# Side chains at the interface of a minibinder and a flavin reductase-like protein

The target is a bacterial protein containing a flavin reductase-like domain. Its binding site includes an extended N-terminal segment, the acidic start of the following helix, and the C-terminal tail.

Target sequence: MAEEQVIRSRRIEIDPIAETLEMFTYGLYIIGSRGSDNVNGMMADWVMQVSFQPRLVACSLEKNSTTLRNLRETGVFTVNLLAAEDRELARKFAQPRDASKIQGRSETGSALIYDKMRGIPYWDGEHTACPILQAGLAYVECEVHELIDLGDHVLAVGRVLTCAVLRESTELLTNRILGWSYAG

Starting minibinder, 70 residues: GYKPEFLVKGNKIFVKKATEKKYVLVGAIIKENGKYKLDFTSRKFREMLKTDKPVDTKEEAVEYLKELAN

Structure prediction before any mutation:
């Protein structure tokens, strides 16, 4: 029988603004990127289409993310769409890159950072050289159209270069299906 | 706001919210490289509790959560 422990908070209170903002529902995507010496994938939920002509897709990226640094360097990225059944694949990308403390391993830290895609089959997009997940539902290759400073995030606006659907699915992955919340 | 009540059951972390009658799963105690840490699926708890300290045992992880909540 598993032990249960109840912990009552005495000093912390839930911010009602944060509680309300958590009510938004988002799709979940893997943003593929490439820098001069790394290949990266990052789970993102602040992703949406923002224009029909030109076709523009936007994603909001933390200022200290490897993904943003790569986009500034190479000007390209991919958006990998996932199905609901791909939640375990998505979880492999959910851990914060900085929380893994890979940055602190001087001799091999850079290699570990560049190995975030290790064990995950992918190929390089024809137009971007950014990773496209073999197990993904669909992908979009983008070139950066604009980067907009919003505060602690930068909105990366990408012009769609090409896309494809890789397989059929009845349900796309969302933050509700994963039980994930990046809000507040 | 409201003061959250956490429930740790096994390695799972639940919370009871003022607007709900029952606990909702919000994270887990995970084991990574022989160490344990708190892994919340909600940014608000990660930001509010600042849970980036790995510890040696599961019991220490529970105690860490108690310290952060008090």
């Amino acid at each position: 029988m598993a032990e249960e422990q109840v912990i009552r908070s005495r000093r912390i209170e839930i911010d009602p603004i944060a509680e309300t903002l958590e009510m938004f529902t988002y799709g979940l995507y893997i943003i593929g990127s490439r820098g001069s010496d790394n290949v990266n994938g990052m789970m993102a939920d602040w992703v949406m289409q923002v224009s029909f002509q030109p076709r523009l897709v936007a994603c909001s990226l933390e200022k200290n993310s490897t993904t943003l640094r790569n986009l500034r360097e190479t000007g390209v990225f991919t958006v990998n769409l996932l199905a609901a059944e791909d939640r375990e694949l998505a979880r492999k990308f959910a851990q914060p890159r900085d929380a893994s403390k890979i940055q602190g391993r001087s001799e091999t830290g850079s290699a570990l950072i560049y190995d975030k895609m290790r064990g995950i089959p992918y190929w390089d997009g024809e137009h971007t050289a950014c990773p496209i997940l073999q197990a993904g539902l669909a992908y979009v290759e983008c070139e950066v159209h604009e980067l907009i400073d919003l505060g602690d995030h930068v909105l990366a606006v990408g012009r769609v270069l090409t896309c494809a659907v890789l397989r059929e699915s009845t349900e796309l992955l969302t933050n509700r299906i994963l039980g994930w919340s990046y809000a507040g | 706001g409201y003061k959250p009540e956490f429930l740790v059951k096994g390695n799972k972390i639940f919370v009871k919210k003022a607007t709900e009658k029952k606990y909702v799963l919000v994270g887990a105690i995970i084991k990574e490289n022989g160490k344990y840490k708190l892994d919340f699926t909600s940014r608000k708890f990660r930001e509010m509790l600042k849970t980036d300290k790995p510890v040696d045992t599961k019991e220490e992880a529970v105690e860490y959560l108690k310290e952060l909540a008090n």

All structures and outcomes here are computed predictions, untested by experiment. Each design makes substitutions in the current lead, the best binder so far.

## The N-terminal strand and C-terminal tail

The first design makes K3R+K66L in the starting binder. Loop residue K3 lies against target S9, R10 and E13 and hydrogen-bonds to the R10 backbone. K66, in helix 2, hydrogen-bonds to target Q5 and rests on I7. The pair ranks lower, with no reliable placement on the target. Leucine cannot make the bond to Q5, which may matter, though the bulkier arginine could also be responsible.

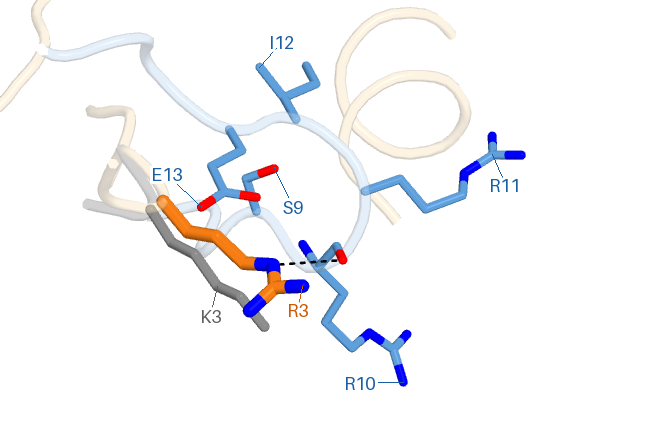
K3R beside target S9 to E13, with the old side chain gray, the new one orange and target residues blue. Dashes in these pictures mark polar contacts in a single prediction; some don't hold up in repeat predictions, and the text doesn't count them.

In K9H+V62E+A69W, K9 of strand 1 starts with a salt bridge to target E4. In helix 2, V62 grazes target Q5 and I7, while A69 sits against target S9 and makes backbone hydrogen bonds with R10 and R11. Predicted affinity falls, and the binding mode becomes uncertain. Mostly neutral histidine may lose the salt bridge, and tryptophan may be too large for alanine's place.

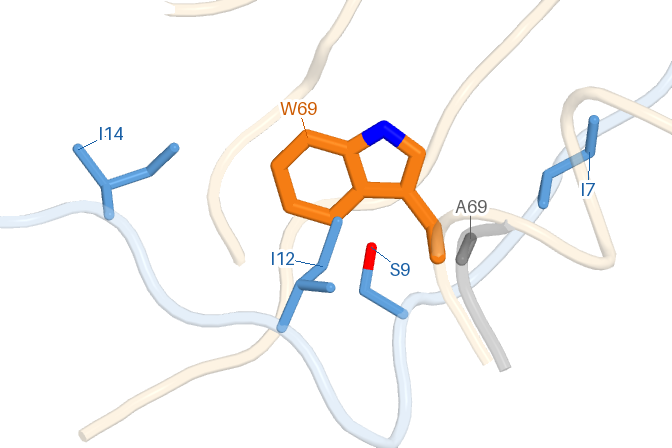
A69W laid onto the earlier design's pose, near target I7, S9, I12 and I14.

R43K+L65I alters both helices. R43, in helix 1, pairs its backbone with target S181 and leans on Y182, while L65 meets target I7. These substitutions are expected to hurt, and no dependable pose emerges. Charge and hydrophobicity are conserved, so side-chain shape may matter at either position.

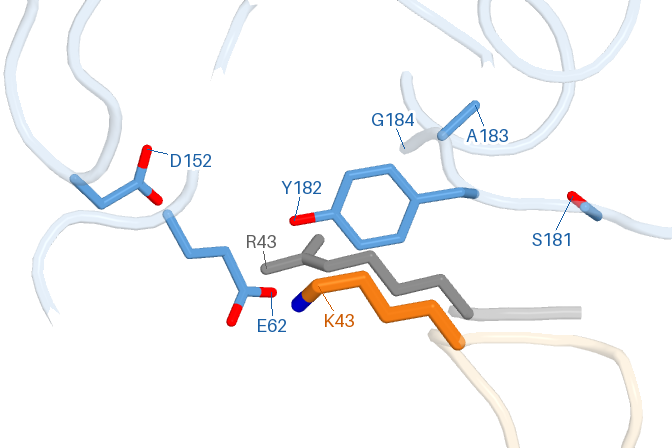
R43K with the target's tail, S181 to G184.

K9Y+T41V replaces the lysine paired with target E4 and a loop threonine that touches target W180 and hydrogen-bonds to the G179 and S181 backbones. The combination is predicted to destabilize the complex, leaving its geometry unresolved. Tyrosine lacks lysine's charge and valine lacks threonine's hydroxyl, so either lost polar group could contribute.

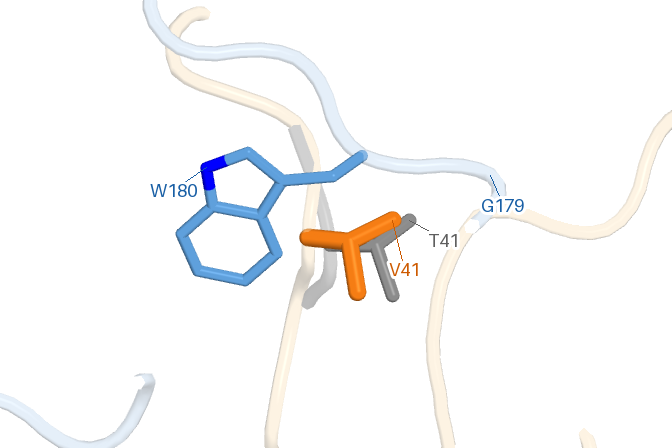
T41V laid onto the earlier design's pose, beside target G179 and W180.

V24I+M48A changes a strand 3 valine with no consistent target contact and a helix 1 methionine lying on target I12 and I14. Predicted affinity rises, and this becomes the current lead. Binder I24 still has no steady partner, and A48 only brushes target I12 to I14. Elsewhere, binder R43 gains packing and a hydrogen bond with target G184, and binder K44 reaches target E19. Binder K3 loses its packing against target R10, and binder T41 its bond to target G179. Trimming the methionine may let helix 1 settle differently, but neither substitution is tested alone.

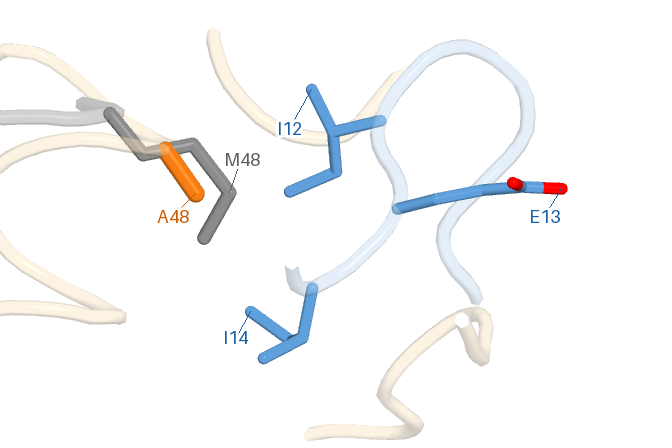
M48A next to target I12, E13 and I14.

## Strand 1 and the binder's helices

With V24I+M48A carried forward, L7F+A69G changes a strand 1 leucine that skims target E4 to V6 and the alanine against target S9. The design ranks far lower and cannot be placed with confidence. Glycine removes the methyl contact and tends to loosen helices, a plausible cause, although the added phenylalanine may share the blame.

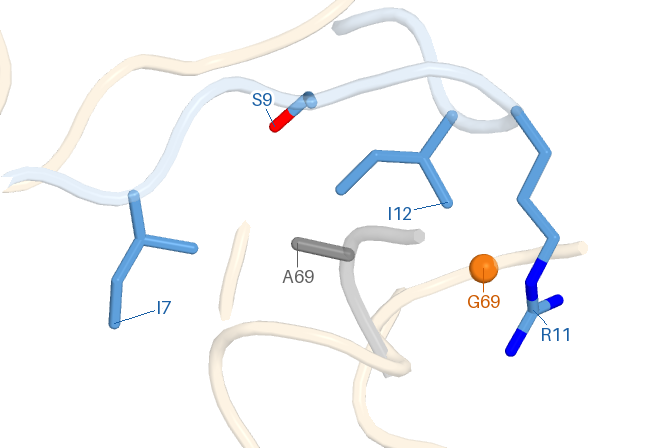
A69G laid onto the earlier design's pose, with target I7, S9, R11 and I12.

Next comes E5R+F45L+E67R. E5, in strand 1, touches target V6 and forms a salt bridge with R8. F45, in helix 1, rests on target I14, and the backbone of E67, in helix 2, bonds to target R11. Predicted affinity falls sharply, with no clear bound arrangement. Both new arginines would face a basic stretch of the target, suggesting repulsion, and leucine may cover I14 less well.

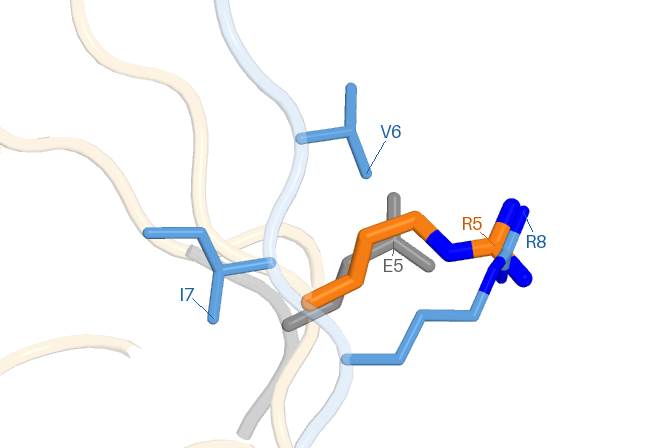
E5R laid onto the earlier design's pose, opposite target V6, I7 and R8.

R43W+V62W+L65Y introduces three aromatic rings. R43 lies along target S181 to G184, V62 lightly touches target Q5 and I7, and L65 presses on that same isoleucine. The set is predicted to destabilize the complex greatly. Its contacts are too uncertain to read, but two larger side chains near target I7 may crowd helix 2 away.

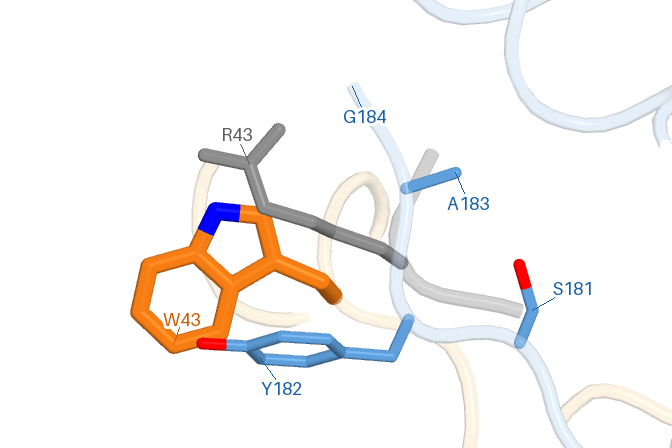
R43W alongside target S181, Y182, A183 and G184.

K44F+R46K stays within helix 1. K44 rests on target I14 and forms salt bridges with E19 and E22, while R46 contacts target W180 and bonds to the S181 backbone. This is expected to hurt badly, and the binder finds no convincing position. Lysine offers both a hydrocarbon stem for the isoleucine and a charged tip for the glutamates. Phenylalanine offers only a nonpolar surface, a likely cost, though R46K may add to it.

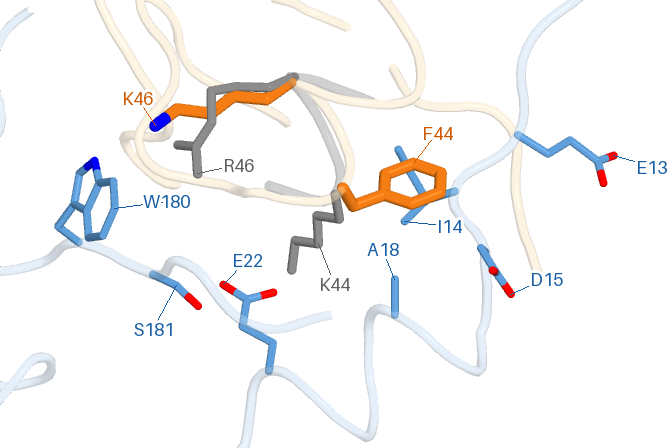
K44F+R46K laid onto the earlier design's pose, near target I14, E22, W180 and S181.

F6I+A69W changes the strand 1 residue whose backbone pairs with target I7, along with the alanine beside target S9. It ranks far below the current lead and yields no trustworthy pose. A second loss involving A69W suggests limited room there, although F6I could also disturb the binder's own packing.

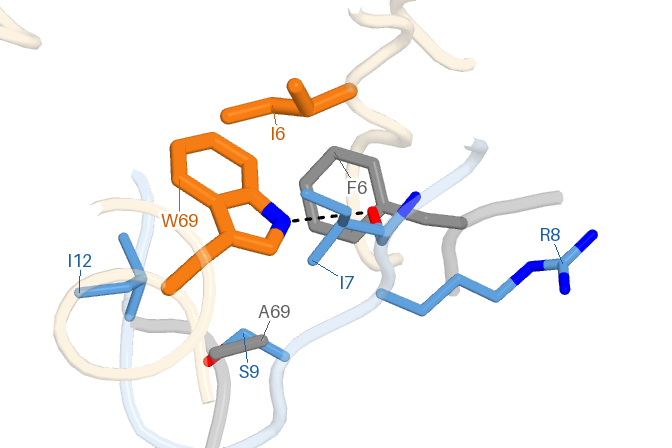
F6I+A69W with target I7, R8, S9 and I12.

In S42P+E47L, the loop serine hydrogen-bonds to target E22, whereas the helix 1 glutamate has no lasting target contact. Predicted affinity falls, and the docking is uncertain. Proline removes the hydroxyl and restricts the backbone just before helix 1, while E47L removes a charge, so several causes are possible.

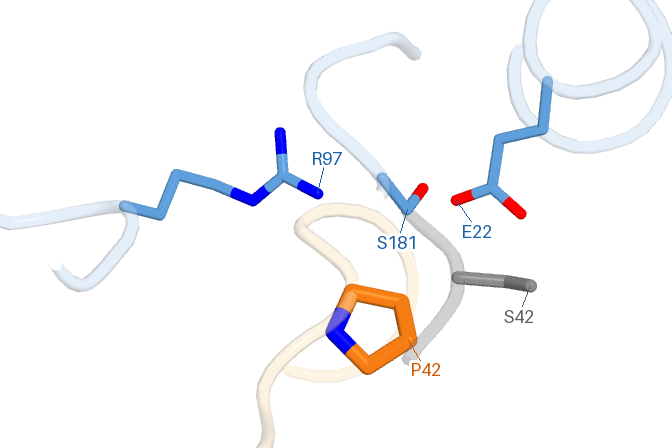
S42P near target E22, R97 and S181.

P4V+L7T+R43Q spans both ends of the target chain. In strand 1, P4 hydrogen-bonds to target S9 and nestles against S9, I12 and I14, while L7 grazes target E4 to V6. R43 holds the target's tail through bonds to S181 and G184. The combination is predicted to stabilize the complex and becomes the current lead.

The pose shifts. Binder V4 keeps the bonds to target S9 without proline's packing, and T7 makes only light contact. The backbone of Q43 pairs with target A183 in place of S181. Binder G1 gains bonds to target R11 and E13, and binder Y2 switches its backbone partner from target I14 to I12. The bonds from binder K3 and V8 to target R10 and Q5, respectively, disappear. The benefit probably reflects this overall rearrangement and cannot be assigned to one substitution.

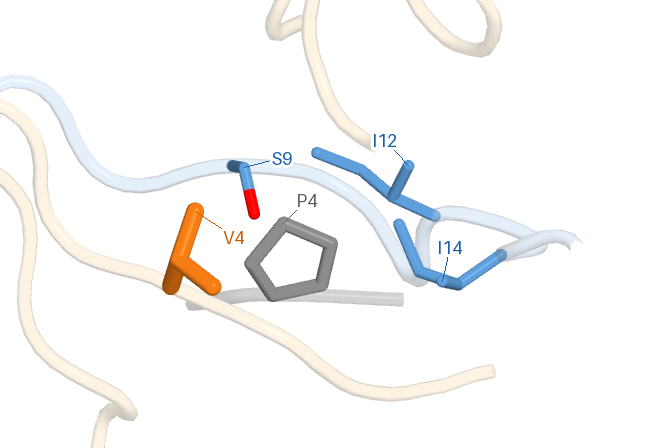
P4V beside target S9, I12 and I14.

## Around the target's P96 loop and tail

On this new background, K22N+I30V replaces a loop lysine bonded to the backbone of target R176 and a strand 3 isoleucine resting on target P96. Predicted affinity is essentially unchanged, so the current lead stays. N22 has no persistent partner, and V30 scarcely reaches the proline, suggesting that neither original contact is decisive.

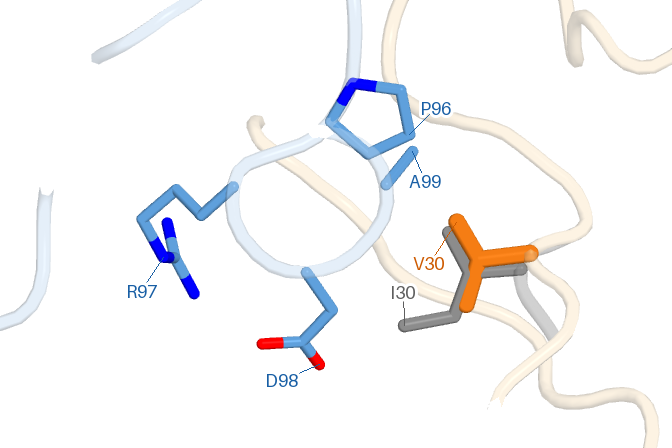
I30V facing target P96 to A99.

K12R+T41L changes K12 in strand 2, which skims target R91 and Q95, and T41, which now touches target W180 and Y182 and bonds to the S181 backbone. The design ranks lower. Binder R12 gains a hydrogen bond to the backbone of target R91, and binder F6 gains contact with target I12. L41 retains both aromatic neighbors but loses the hydrogen bond. Together with the T41V design, this suggests that threonine's hydroxyl is useful, though neither design isolates it.

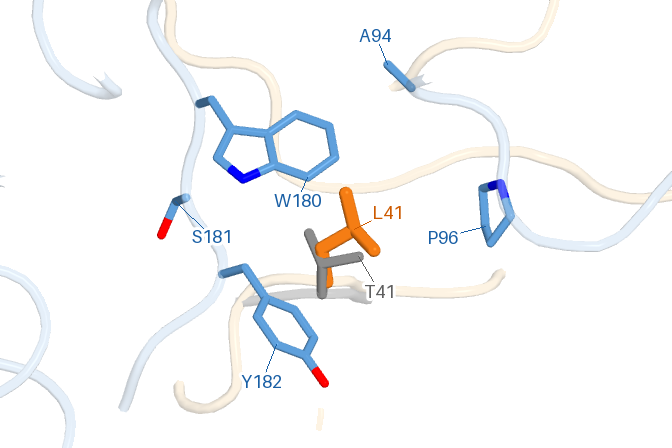
T41L among target P96, W180, S181 and Y182.

S42V+T51S alters two loop residues: the serine bonded to target E22 and a threonine with no regular target contact. The pair is expected to help and is carried forward. V42 trades the hydrogen bond for packing against target E22 and S181, while S51 remains without a partner. The contacts point toward valine, though an indirect effect of T51S is possible. The hydroxyl at 42 appears dispensable, so the S42P+E47L result more likely reflects proline's rigidity or E47L.

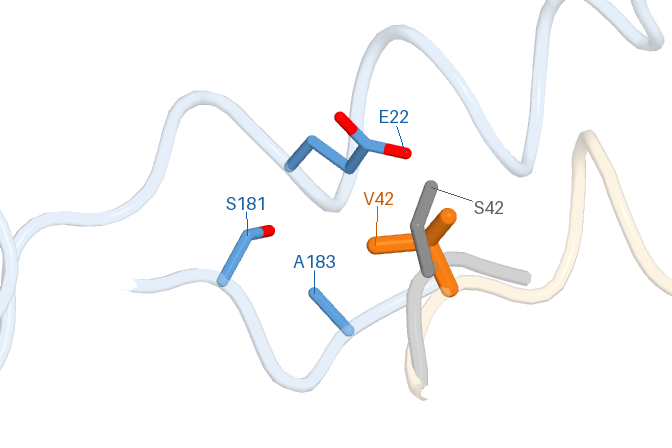
S42V with target E22, S181 and A183.

K31M+A69T replaces a strand 3 lysine at the fringe of target I102 and the alanine that touches target S9 and bonds through its backbone to R10. Predicted affinity falls steeply, and no pose is well supported. Threonine is branched near the backbone and less suited to helices, so it may disrupt this close approach. K31M cannot be ruled out.

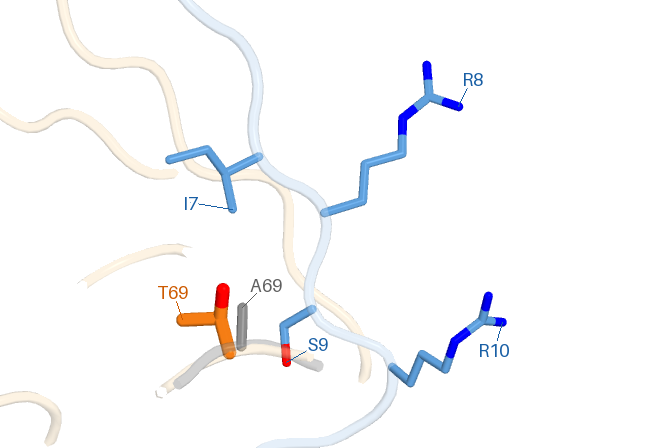
A69T next to target I7 to R10.

In I30Y+D39N, the isoleucine now contacts target P96 and I102, while D39, in strand 4, just reaches target P96 and R97. The pair is predicted to destabilize the complex severely, and its placement is unclear. Tyrosine's long ring and polar tip may fit poorly against this small nonpolar patch.

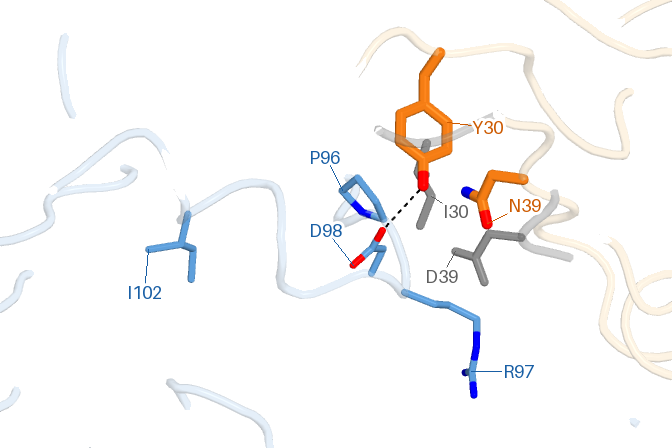
I30Y+D39N near target P96, R97, D98 and I102.

N33D+D39N combines the same strand 4 substitution with one at a loop asparagine that has no stable target contact. It ranks about level with the current lead, which is retained. Neither new residue steadily engages the target. D39N thus seems tolerated, making I30Y the likelier cause of the preceding loss.

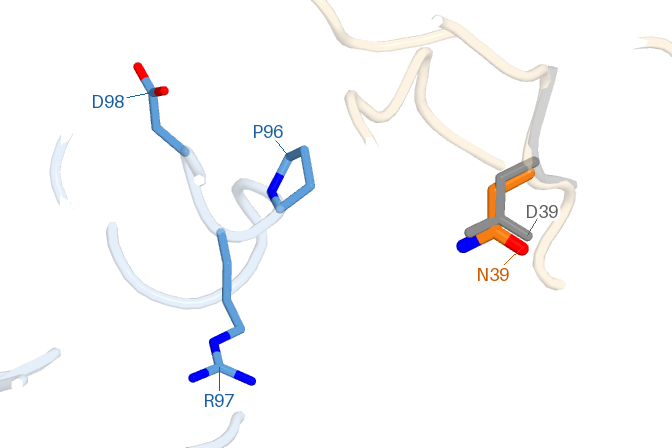
D39N beside target P96, R97 and D98.

## The whole interface

The best design carries P4V+L7T+V24I+S42V+R43Q+M48A+T51S. It ranks far higher than the start, and its interface is predicted with confidence.

Final sequence: GYKVEFTVKGNKIFVKKATEKKYILVGAIIKENGKYKLDFTVQKFREALKSDKPVDTKEEAVEYLKELAN

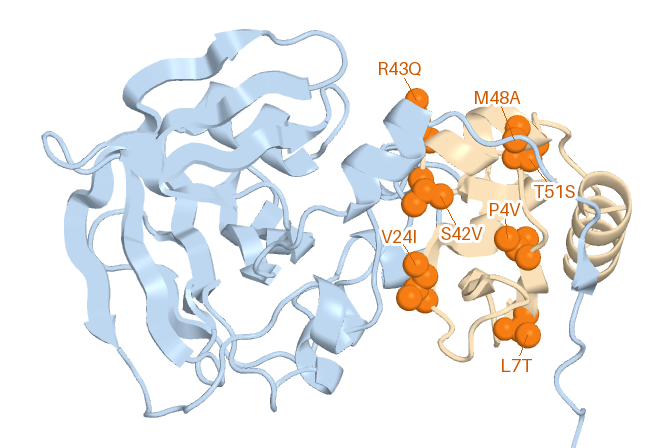
The final complex, with the target pale blue, the binder pale orange and side chains that differ from the start as orange spheres.

Along the target's N-terminal segment, the predictions favor backbone pairing of binder Y2, V4 and F6 with target I12, S9 and I7. Complementary charges accompany it, binder E5 facing target R8 and binder K9 facing target E4. Binder L65 and K66 cover target I7, and alanine appears preferred at 69, since every design with a larger or smaller residue there ranks lower.

Near the acidic helix, they favor binder K44 bridging target E19 and E22, with hydrophobic F45 on target I14. At the tail, the backbone of binder L25 pairs with target G179 and S181. The preferred binder residues nearby are hydroxyl-bearing T41, compact nonpolar V42 and polar Q43, with a small alanine sufficient at 48. A modest aliphatic side chain at binder position 30 suits target P96 and I102.

The predictions disfavor positive charge opposite the target's R8 to R11 stretch, loss of the charge at binder position 44, proline at 42, and large aromatics at 30, 43, 62, 65 or 69. Because every design combines substitutions, each of these preferences remains an inference.